Side-chain substitutions in a nanobody against a winged helix-turn-helix protein

The starting design was a nanobody (VHH) of 126 residues, modelled with all three of its binding loops against a largely helical surface of a winged helix-turn-helix domain-containing protein. Every structure and binding effect described here was predicted by computation, not measured.

Target sequence: MEFIKPRRKITYKERIQQIGELLNKYGEVSQIDLFKKWQITPHYIRTLLLYAKQVYTYAEYDEENGVLYIPERKQKGEASNE

Starting nanobody: QVQLQESGGGLVMTGGSLRLSCAVSGRTSNIFFMAWFRQAPGKEREFVSGMLWGISFTYSADSVKDRFTISRDKTKNTVYLQMNSLKPEDTAVYYCAAAGLDSPGPDEDDESYYYWGQGTQVTVSS

Modelled complex:
């Protein structure tokens, strides 16, 4: 990049896609994880997680702890009786 | 593209109520978040209240959160701002704004909103 900085900022769509990647890879994604990753406000993170729940319908949202998770995938990571 | 048109502004006495409307037309499937902003003379434009387009999630700035309520009529492409217990400091031009999935964050920054109405004046007299 010479003198022009990239004008592309991370869009809501891209953030939702990254949430899906983390959700599928680890079985969960928390507000704390996203705060560390993006350093954006807790309110903004909550908005993204609530929207992501509608996109990734196999996940559940734990509002008390601010975690989007896959109930069966988290348990399957330790079990082989699928 | 999305077009926004506000209405419902006017003159109201302190303690009164007013309901603003924002008619939304165009490609509404791209809308992620809707918000109301306001700008008083000589001040920066500020976030008032916002909502996710697709689900029942709303929030408002601390200064108005017990008095103002944002809502949407799902059968119409219309967003409302119900303003109760109005005070002179609520006097401002009120703007409806929309952010799409291609918009950056955060949702409280006016720079994250690509679509704006022309504004409606609210004046609260003593």
């Amino acid at each position: 990049m010479e003198f022009i900085k990239p004008r592309r900022k991370i869009t809501y769509k891209e953030r939702i896609q990254q949430i899906g990647e983390l959700l599928n890879k680890y079985g969960e994604v928390s507000q704390i994880d996203l705060f560390k990753k993006w350093q954006i406000t807790p309110h903004y993170i909550r908005t993204l997680l609530l929207y992501a729940k509608q996109v990734y319908t196999y996940a559940e949202y734990d509002e008390e702890n601010g975690v989007l998770y896959i109930p069966e995938r988290k348990q399957k990571g330790e079990a082989s009786n699928e | 593209q999305v077009q926004l048109q506000e209405s419902g502004g006017g003159l109201v006495m302190t303690g009164g109520s007013l309901r603003l409307s924002c008619a939304v037309s165009g490609r509404t499937s791209n809308i992620f978040f809707m918000a109301w902003f306001r700008q008083a003379p000589g001040k920066e434009r500020e976030f008032v209240s916002g909502m996710l387009w697709g689900i029942s999630f709303t929030y408002s700035a601390d200064s108005v959160k017990d008095r103002f309520t944002i809502s949407r009529d799902k059968t119409k492409n219309t967003v409302y701002l119900q303003m109760n217990s109005l005070k002179p400091e609520d006097t401002a031009v009120y703007y409806c704004a929309a952010a799409g999935l291609d918009s950056p964050g955060p949702d409280e920054d006016d720079e994250s909103y690509y679509y704006w109405g022309q504004g409606t004046q609210v004046t609260v007299s003593s």

Residues are numbered sequentially along each chain, not by an antibody scheme. In the binder's CDR1, F32 lay against target Y12, T47 and Y51, and F33 also met T47. In CDR2, L52 touched target T47, I55 reached L50 and Q54, F57 covered R46, T47 and L50, and Y59 hydrogen-bonded to H43. CDR3 made much use of its backbone, which formed hydrogen bonds from L101 to target Y12 and K13, from S103 and D107 to Y12, and from G105 to Y44. This design was the first running best, and each mutant was made from, and compared with, the running best of the time.

1. The double substitution L52Y and G105S was disfavored by the calculation and was dropped. Binder L52 had rested against target T47, and the G105 backbone had bonded to target Y44. Tyrosine needs more room than leucine, and serine allows fewer backbone shapes than glycine, but the mutant could not be placed reliably, so neither explanation could be confirmed.

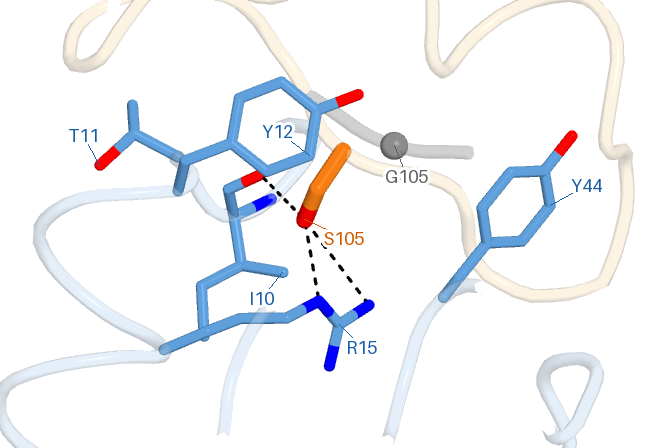
G105S near target I10, T11, Y12, R15 and Y44, with the old side chain in gray, the new one in orange and target residues in blue. Here and below, any dashes link polar atoms that lie close in one sampled model; only those that persist from model to model count as bonds in the text.

2. L101P ranked worse than the running best. Binder L101 had made main-chain hydrogen bonds with target Y12 and K13 while its side chain touched Y51. Proline has no amide hydrogen to donate and restricts the chain, so it may have disrupted this pairing, although the mutant's position on the target was uncertain.

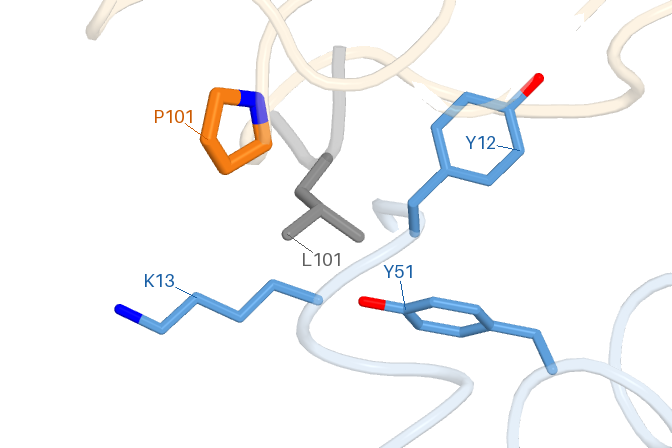
L101P with target Y12, K13 and Y51.

3. For F32Y with S103G, the predicted effect was negative. The binder's F32 ring had sat among target Y12, T47 and Y51, and S103 had paired with the backbone of Y12. No dependable model of the new contacts emerged. An added hydroxyl in a close-fitting site or a more flexible CDR3 could each have been responsible.

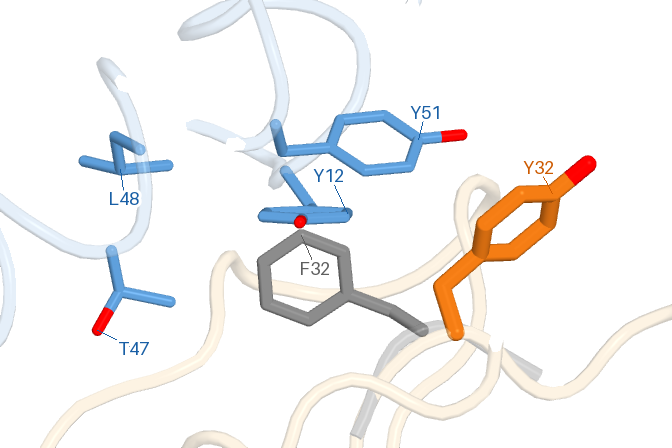
F32Y among target Y12, T47, L48 and Y51.

4. F57W and P104F together were predicted to be harmless, but gave no advantage and were not kept. Binder W57 covered the same target residues as phenylalanine had, namely R46, T47 and L50. F104 retained proline's contact with target K9 and extended to I10 and T11. Touching more of the target thus did not guarantee a better rank.

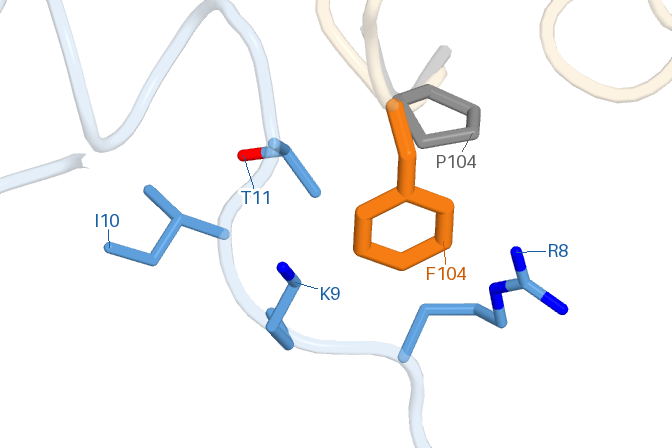
P104F beside target R8, K9, I10 and T11.

5. With P106K, predicted affinity decreased. Binder P106 had leaned on target Y44, a common pairing between proline and an aromatic ring. A flexible, charged lysine would plausibly give up both that fit and some loop rigidity, though its own contacts could not be assigned with confidence.

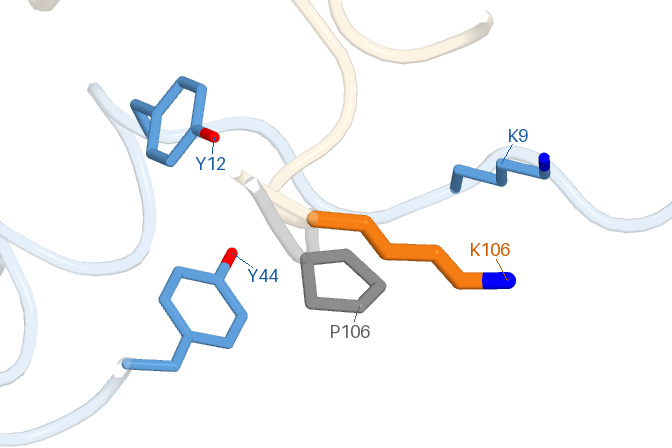
P106K with target K9, Y12 and Y44.

6. I55G left the ranking about the same, and the running best stood. Binder I55 had lain against target L50 and Q54, whereas glycine only grazed Q54. Since the whole side chain could be removed at no evident cost, it probably contributed little in this design.

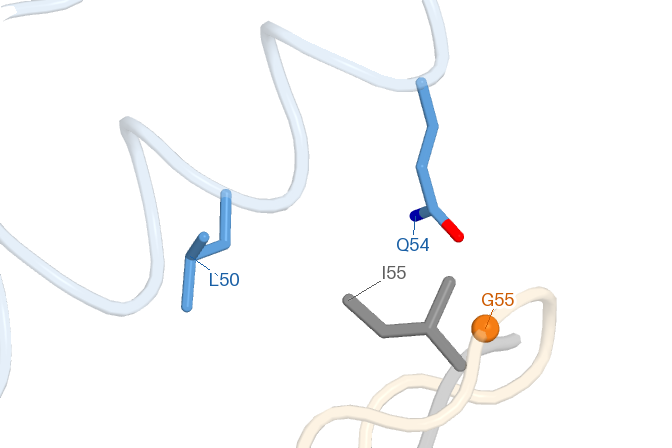
I55G next to target L50 and Q54.

7. The combination of F57L and D102S was predicted to be harmful. Binder F57 had spanned target R46, T47 and L50, while D102 had only brushed T11 and K13. Loss of the broad aromatic face was a plausible cause, but the substitutions were not separated, and the modelled complex was too uncertain to decide between them.

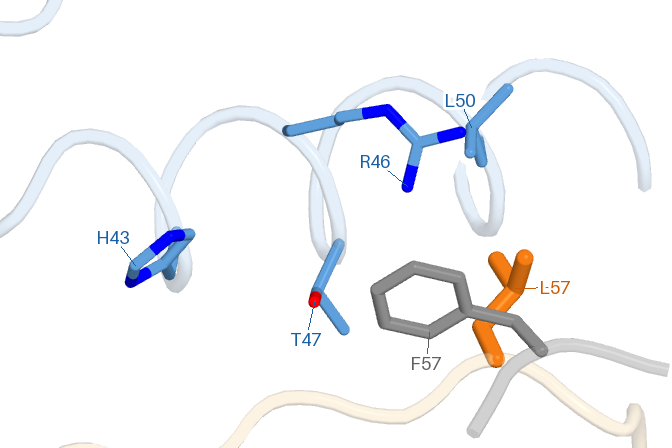
F57L with target H43, R46, T47 and L50.

8. P104M ranked about level with the running best and was not adopted. Binder P104 had touched target K9, but where the methionine lay could not be established. Together with mutant 4, this tentatively suggested that position 104 tolerated larger nonpolar side chains without profiting from them.

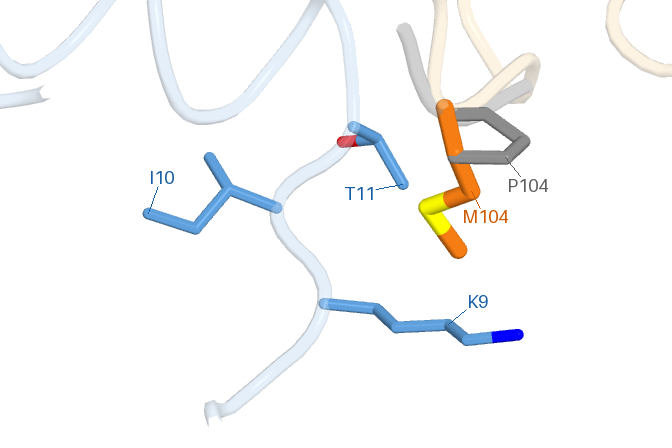
P104M beside target K9, I10 and T11.

9. The predicted effect of I55L was neutral, so isoleucine stayed. Leucine, of the same size but differently branched, preserved the contacts with target L50 and Q54. Elsewhere a salt bridge appeared between binder E111 and target K9, without lifting the rank.

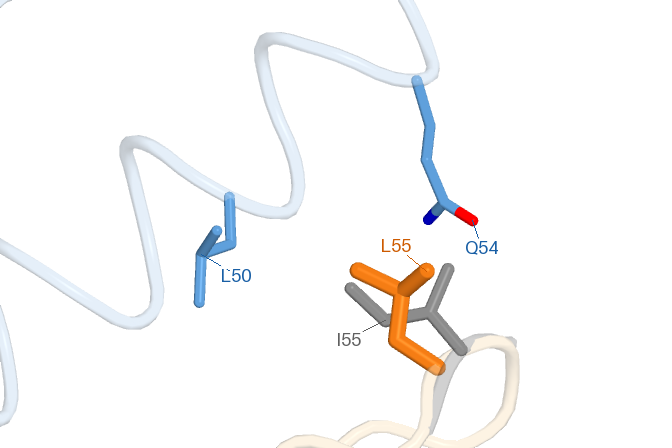
I55L next to target L50 and Q54.

10. E111T made little difference to predicted affinity and was set aside. Neither the glutamate of the running best nor the new threonine held a persistent contact with the target, which was consistent with the result.

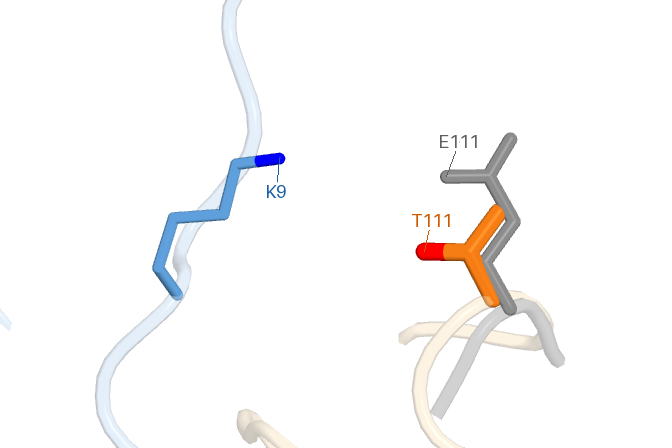
E111T and target K9.

11. F57Y with T58S was strongly favored by the calculation, and this mutant became the running best. Binder Y57 kept the ring's contacts with target R46, T47 and L50 and added a hydrogen bond to H43. Position 58 had no lasting target contact before or after. Elsewhere, binder I55 shifted from target L50 to Y51, D107 gained a hydrogen bond to target Y12, and E111 formed a salt bridge with target K9. Tyrosine seemed suited to this patch because it supplied a polar group without sacrificing the aromatic face, but its share of the gain could not be separated from that of T58S.

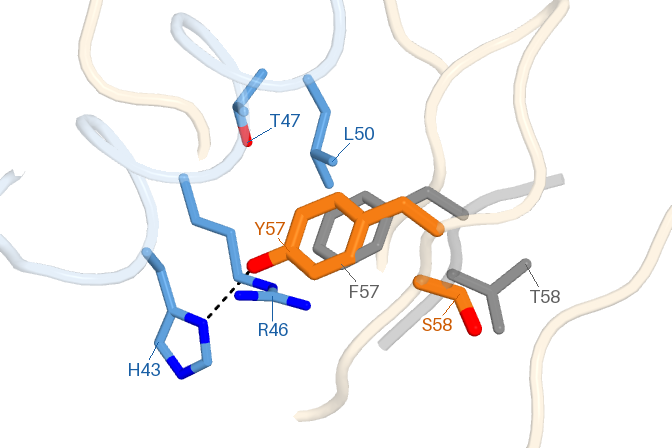
F57Y and T58S with target H43, R46, T47 and L50.

12. With D107P, predicted affinity increased greatly, and the substitution joined F57Y and T58S in the running best. Binder D107 had hydrogen-bonded to target Y12 and T47. Proline gave up those bonds and instead nestled against target Y12 and Y44. Its nonpolar ring probably suited these tyrosines better than a carboxylate, which is costly to withdraw from water, and it may also have stiffened CDR3 in a useful shape.

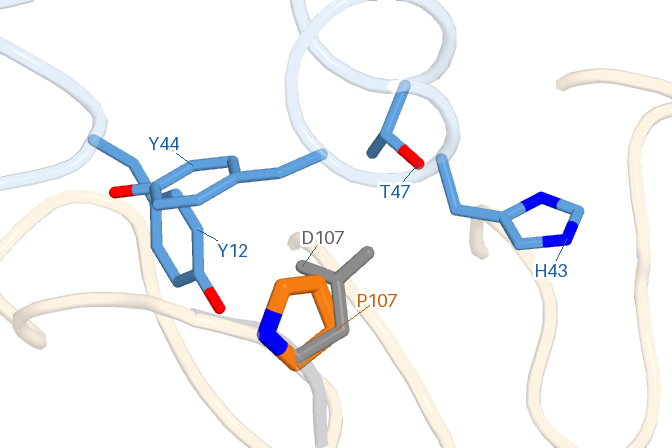
D107P among target Y12, H43, Y44 and T47.

13. E108L ranked far worse than the new running best. Binder E108 had made only glancing contact with target T41 and H43, and leucine found no stable partner, so the local contacts did not explain so large an effect. Farther away, binder Y57 lost its hydrogen bond to target H43, E111 lost its salt bridge to target K9, and I55 moved from target Y51 back to L50. The glutamate may therefore have helped indirectly to position the loops.

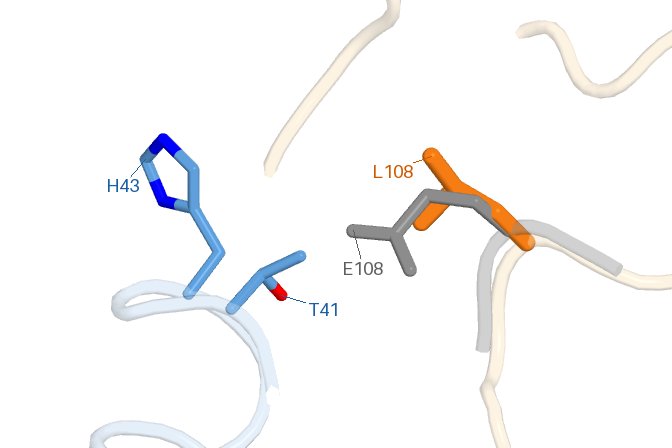
E108L near target T41 and H43.

14. Pairing L52W with Y57P had a strongly negative predicted effect. Binder W52 touched target T47 and Y51, as leucine had. P57, however, scarcely reached target L50 and lost tyrosine's contacts with H43, R46 and T47. Binder F32 also parted from target T47, and the G105 backbone lost its bond to target Y44. Removal of the aromatic ring at 57 was the most visible loss, although the bulky tryptophan may also have displaced its neighbors.

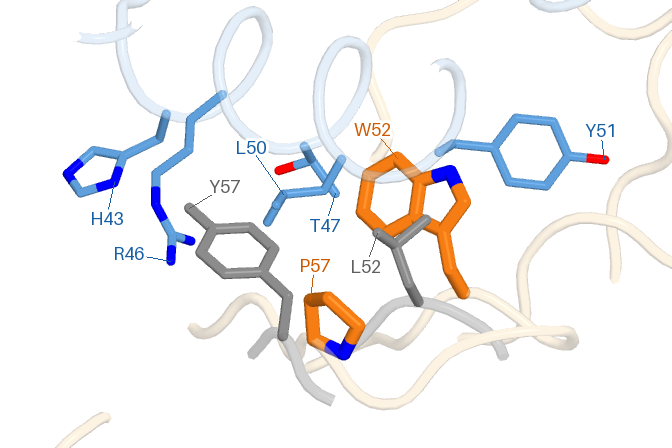
L52W and Y57P with target H43, R46, T47, L50 and Y51.

15. The mutant carrying S103Y and P107F was heavily disfavored by the calculation. Binder Y103 kept the main-chain bond to target Y12 but lost serine's close fit against that residue. F107 lay against target H43 and T47, away from the tyrosines that proline had met. Target H43 now hydrogen-bonded to binder E108 instead of Y57, and binder I55 exchanged target Y51 for L50. One or both large rings apparently forced a rearrangement of the interface.

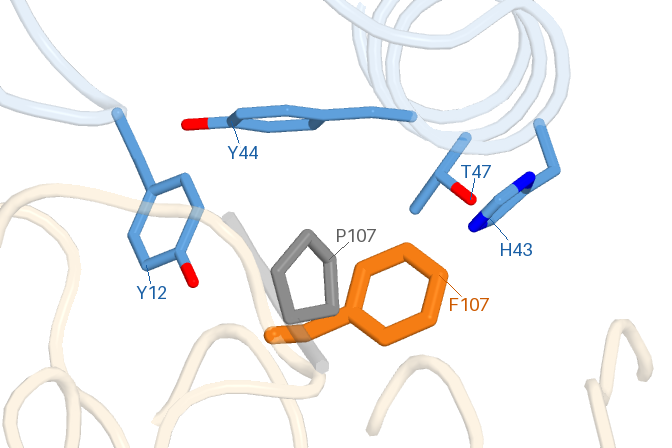
P107F among target Y12, H43, Y44 and T47.

16. Y57R was predicted to be harmful. Like tyrosine, binder R57 touched target R46 and L50 and hydrogen-bonded to H43, and it added bonds to the H43 backbone and to T47. However, it brought a positive charge close to target R46, and binder F32 lost contact with T47. Charge repulsion and the missing aromatic ring probably outweighed the extra hydrogen bonding.

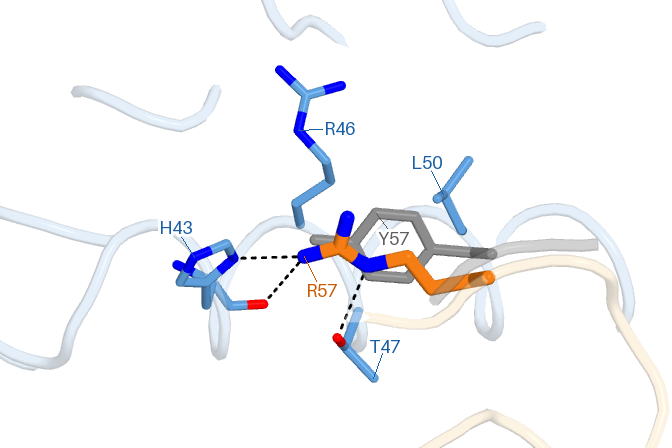
Y57R with target H43, R46, T47 and L50.

17. L101W sharply decreased predicted affinity and was discarded. Binder W101 still touched target K13 and Y51, kept the backbone bond to K13 and newly reached I16. It lost both the backbone bond and the side-chain contact that leucine had made with target Y12. The larger ring seems to have drawn this part of CDR3 away from Y12.

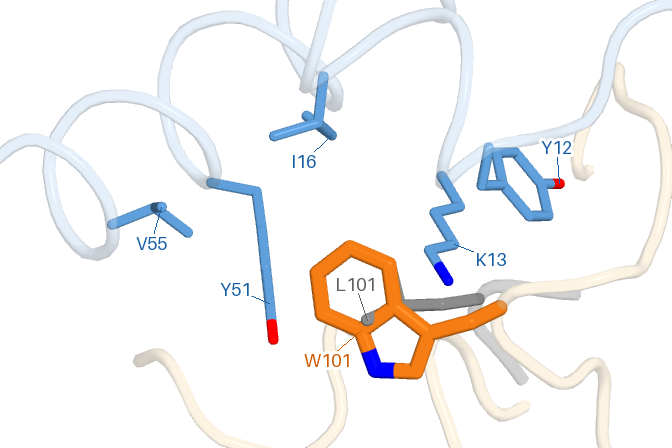
L101W with target Y12, K13, I16, Y51 and V55.

The best design overall was mutant 12, carrying F57Y, T58S and D107P. It ranked far better than the starting design, and its interface was predicted with confidence.

Final nanobody: QVQLQESGGGLVMTGGSLRLSCAVSGRTSNIFFMAWFRQAPGKEREFVSGMLWGISYSYSADSVKDRFTISRDKTKNTVYLQMNSLKPEDTAVYYCAAAGLDSPGPPEDDESYYYWGQGTQVTVSS

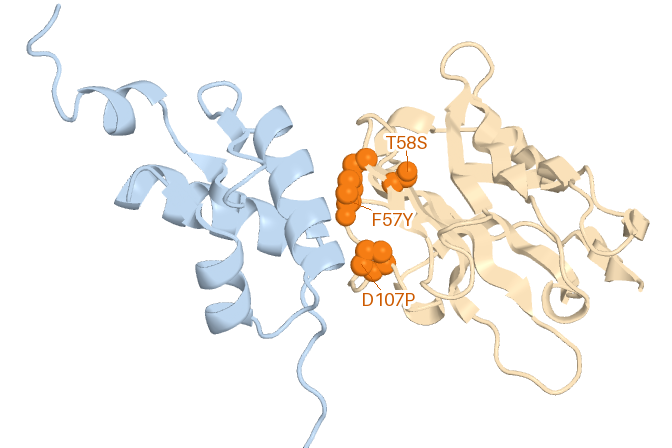
The whole final complex, with the target in pale blue, the binder in pale orange and the side chains changed by F57Y, T58S and D107P as orange spheres.

Against this target, the predictions favored a binder that covered the helix running from H43 to Q54 while pairing its CDR3 backbone with target Y12 and K13. At binder position 57 they favored tyrosine, introduced together with S58, whose ring lay across target R46, T47 and L50 and which hydrogen-bonded to H43. At 107 they favored a compact, nonpolar proline against target Y12 and Y44. Leucine at 101 and proline at 106 ranked above their replacements, as did glutamate at 108 despite its slight contact. Binder F32, L52, S103 and G105 also lined the interface, but were changed only in pairs of substitutions, so their individual needs remained uncertain, and F33 and Y59 were never varied.

The predictions argued against positive charge near target R46, proline or tryptophan at binder position 101, lysine at 106 and leucine at 108, and every mutant lacking an aromatic ring at 57 ranked worse. Positions 55, 104 and 111 tolerated the substitutions tried, though only the starting design was tested there. Added bulk or hydrogen bonding was not enough in itself, and the calculation favored side chains that matched the local surface while leaving the CDR3 backbone paired with the target's.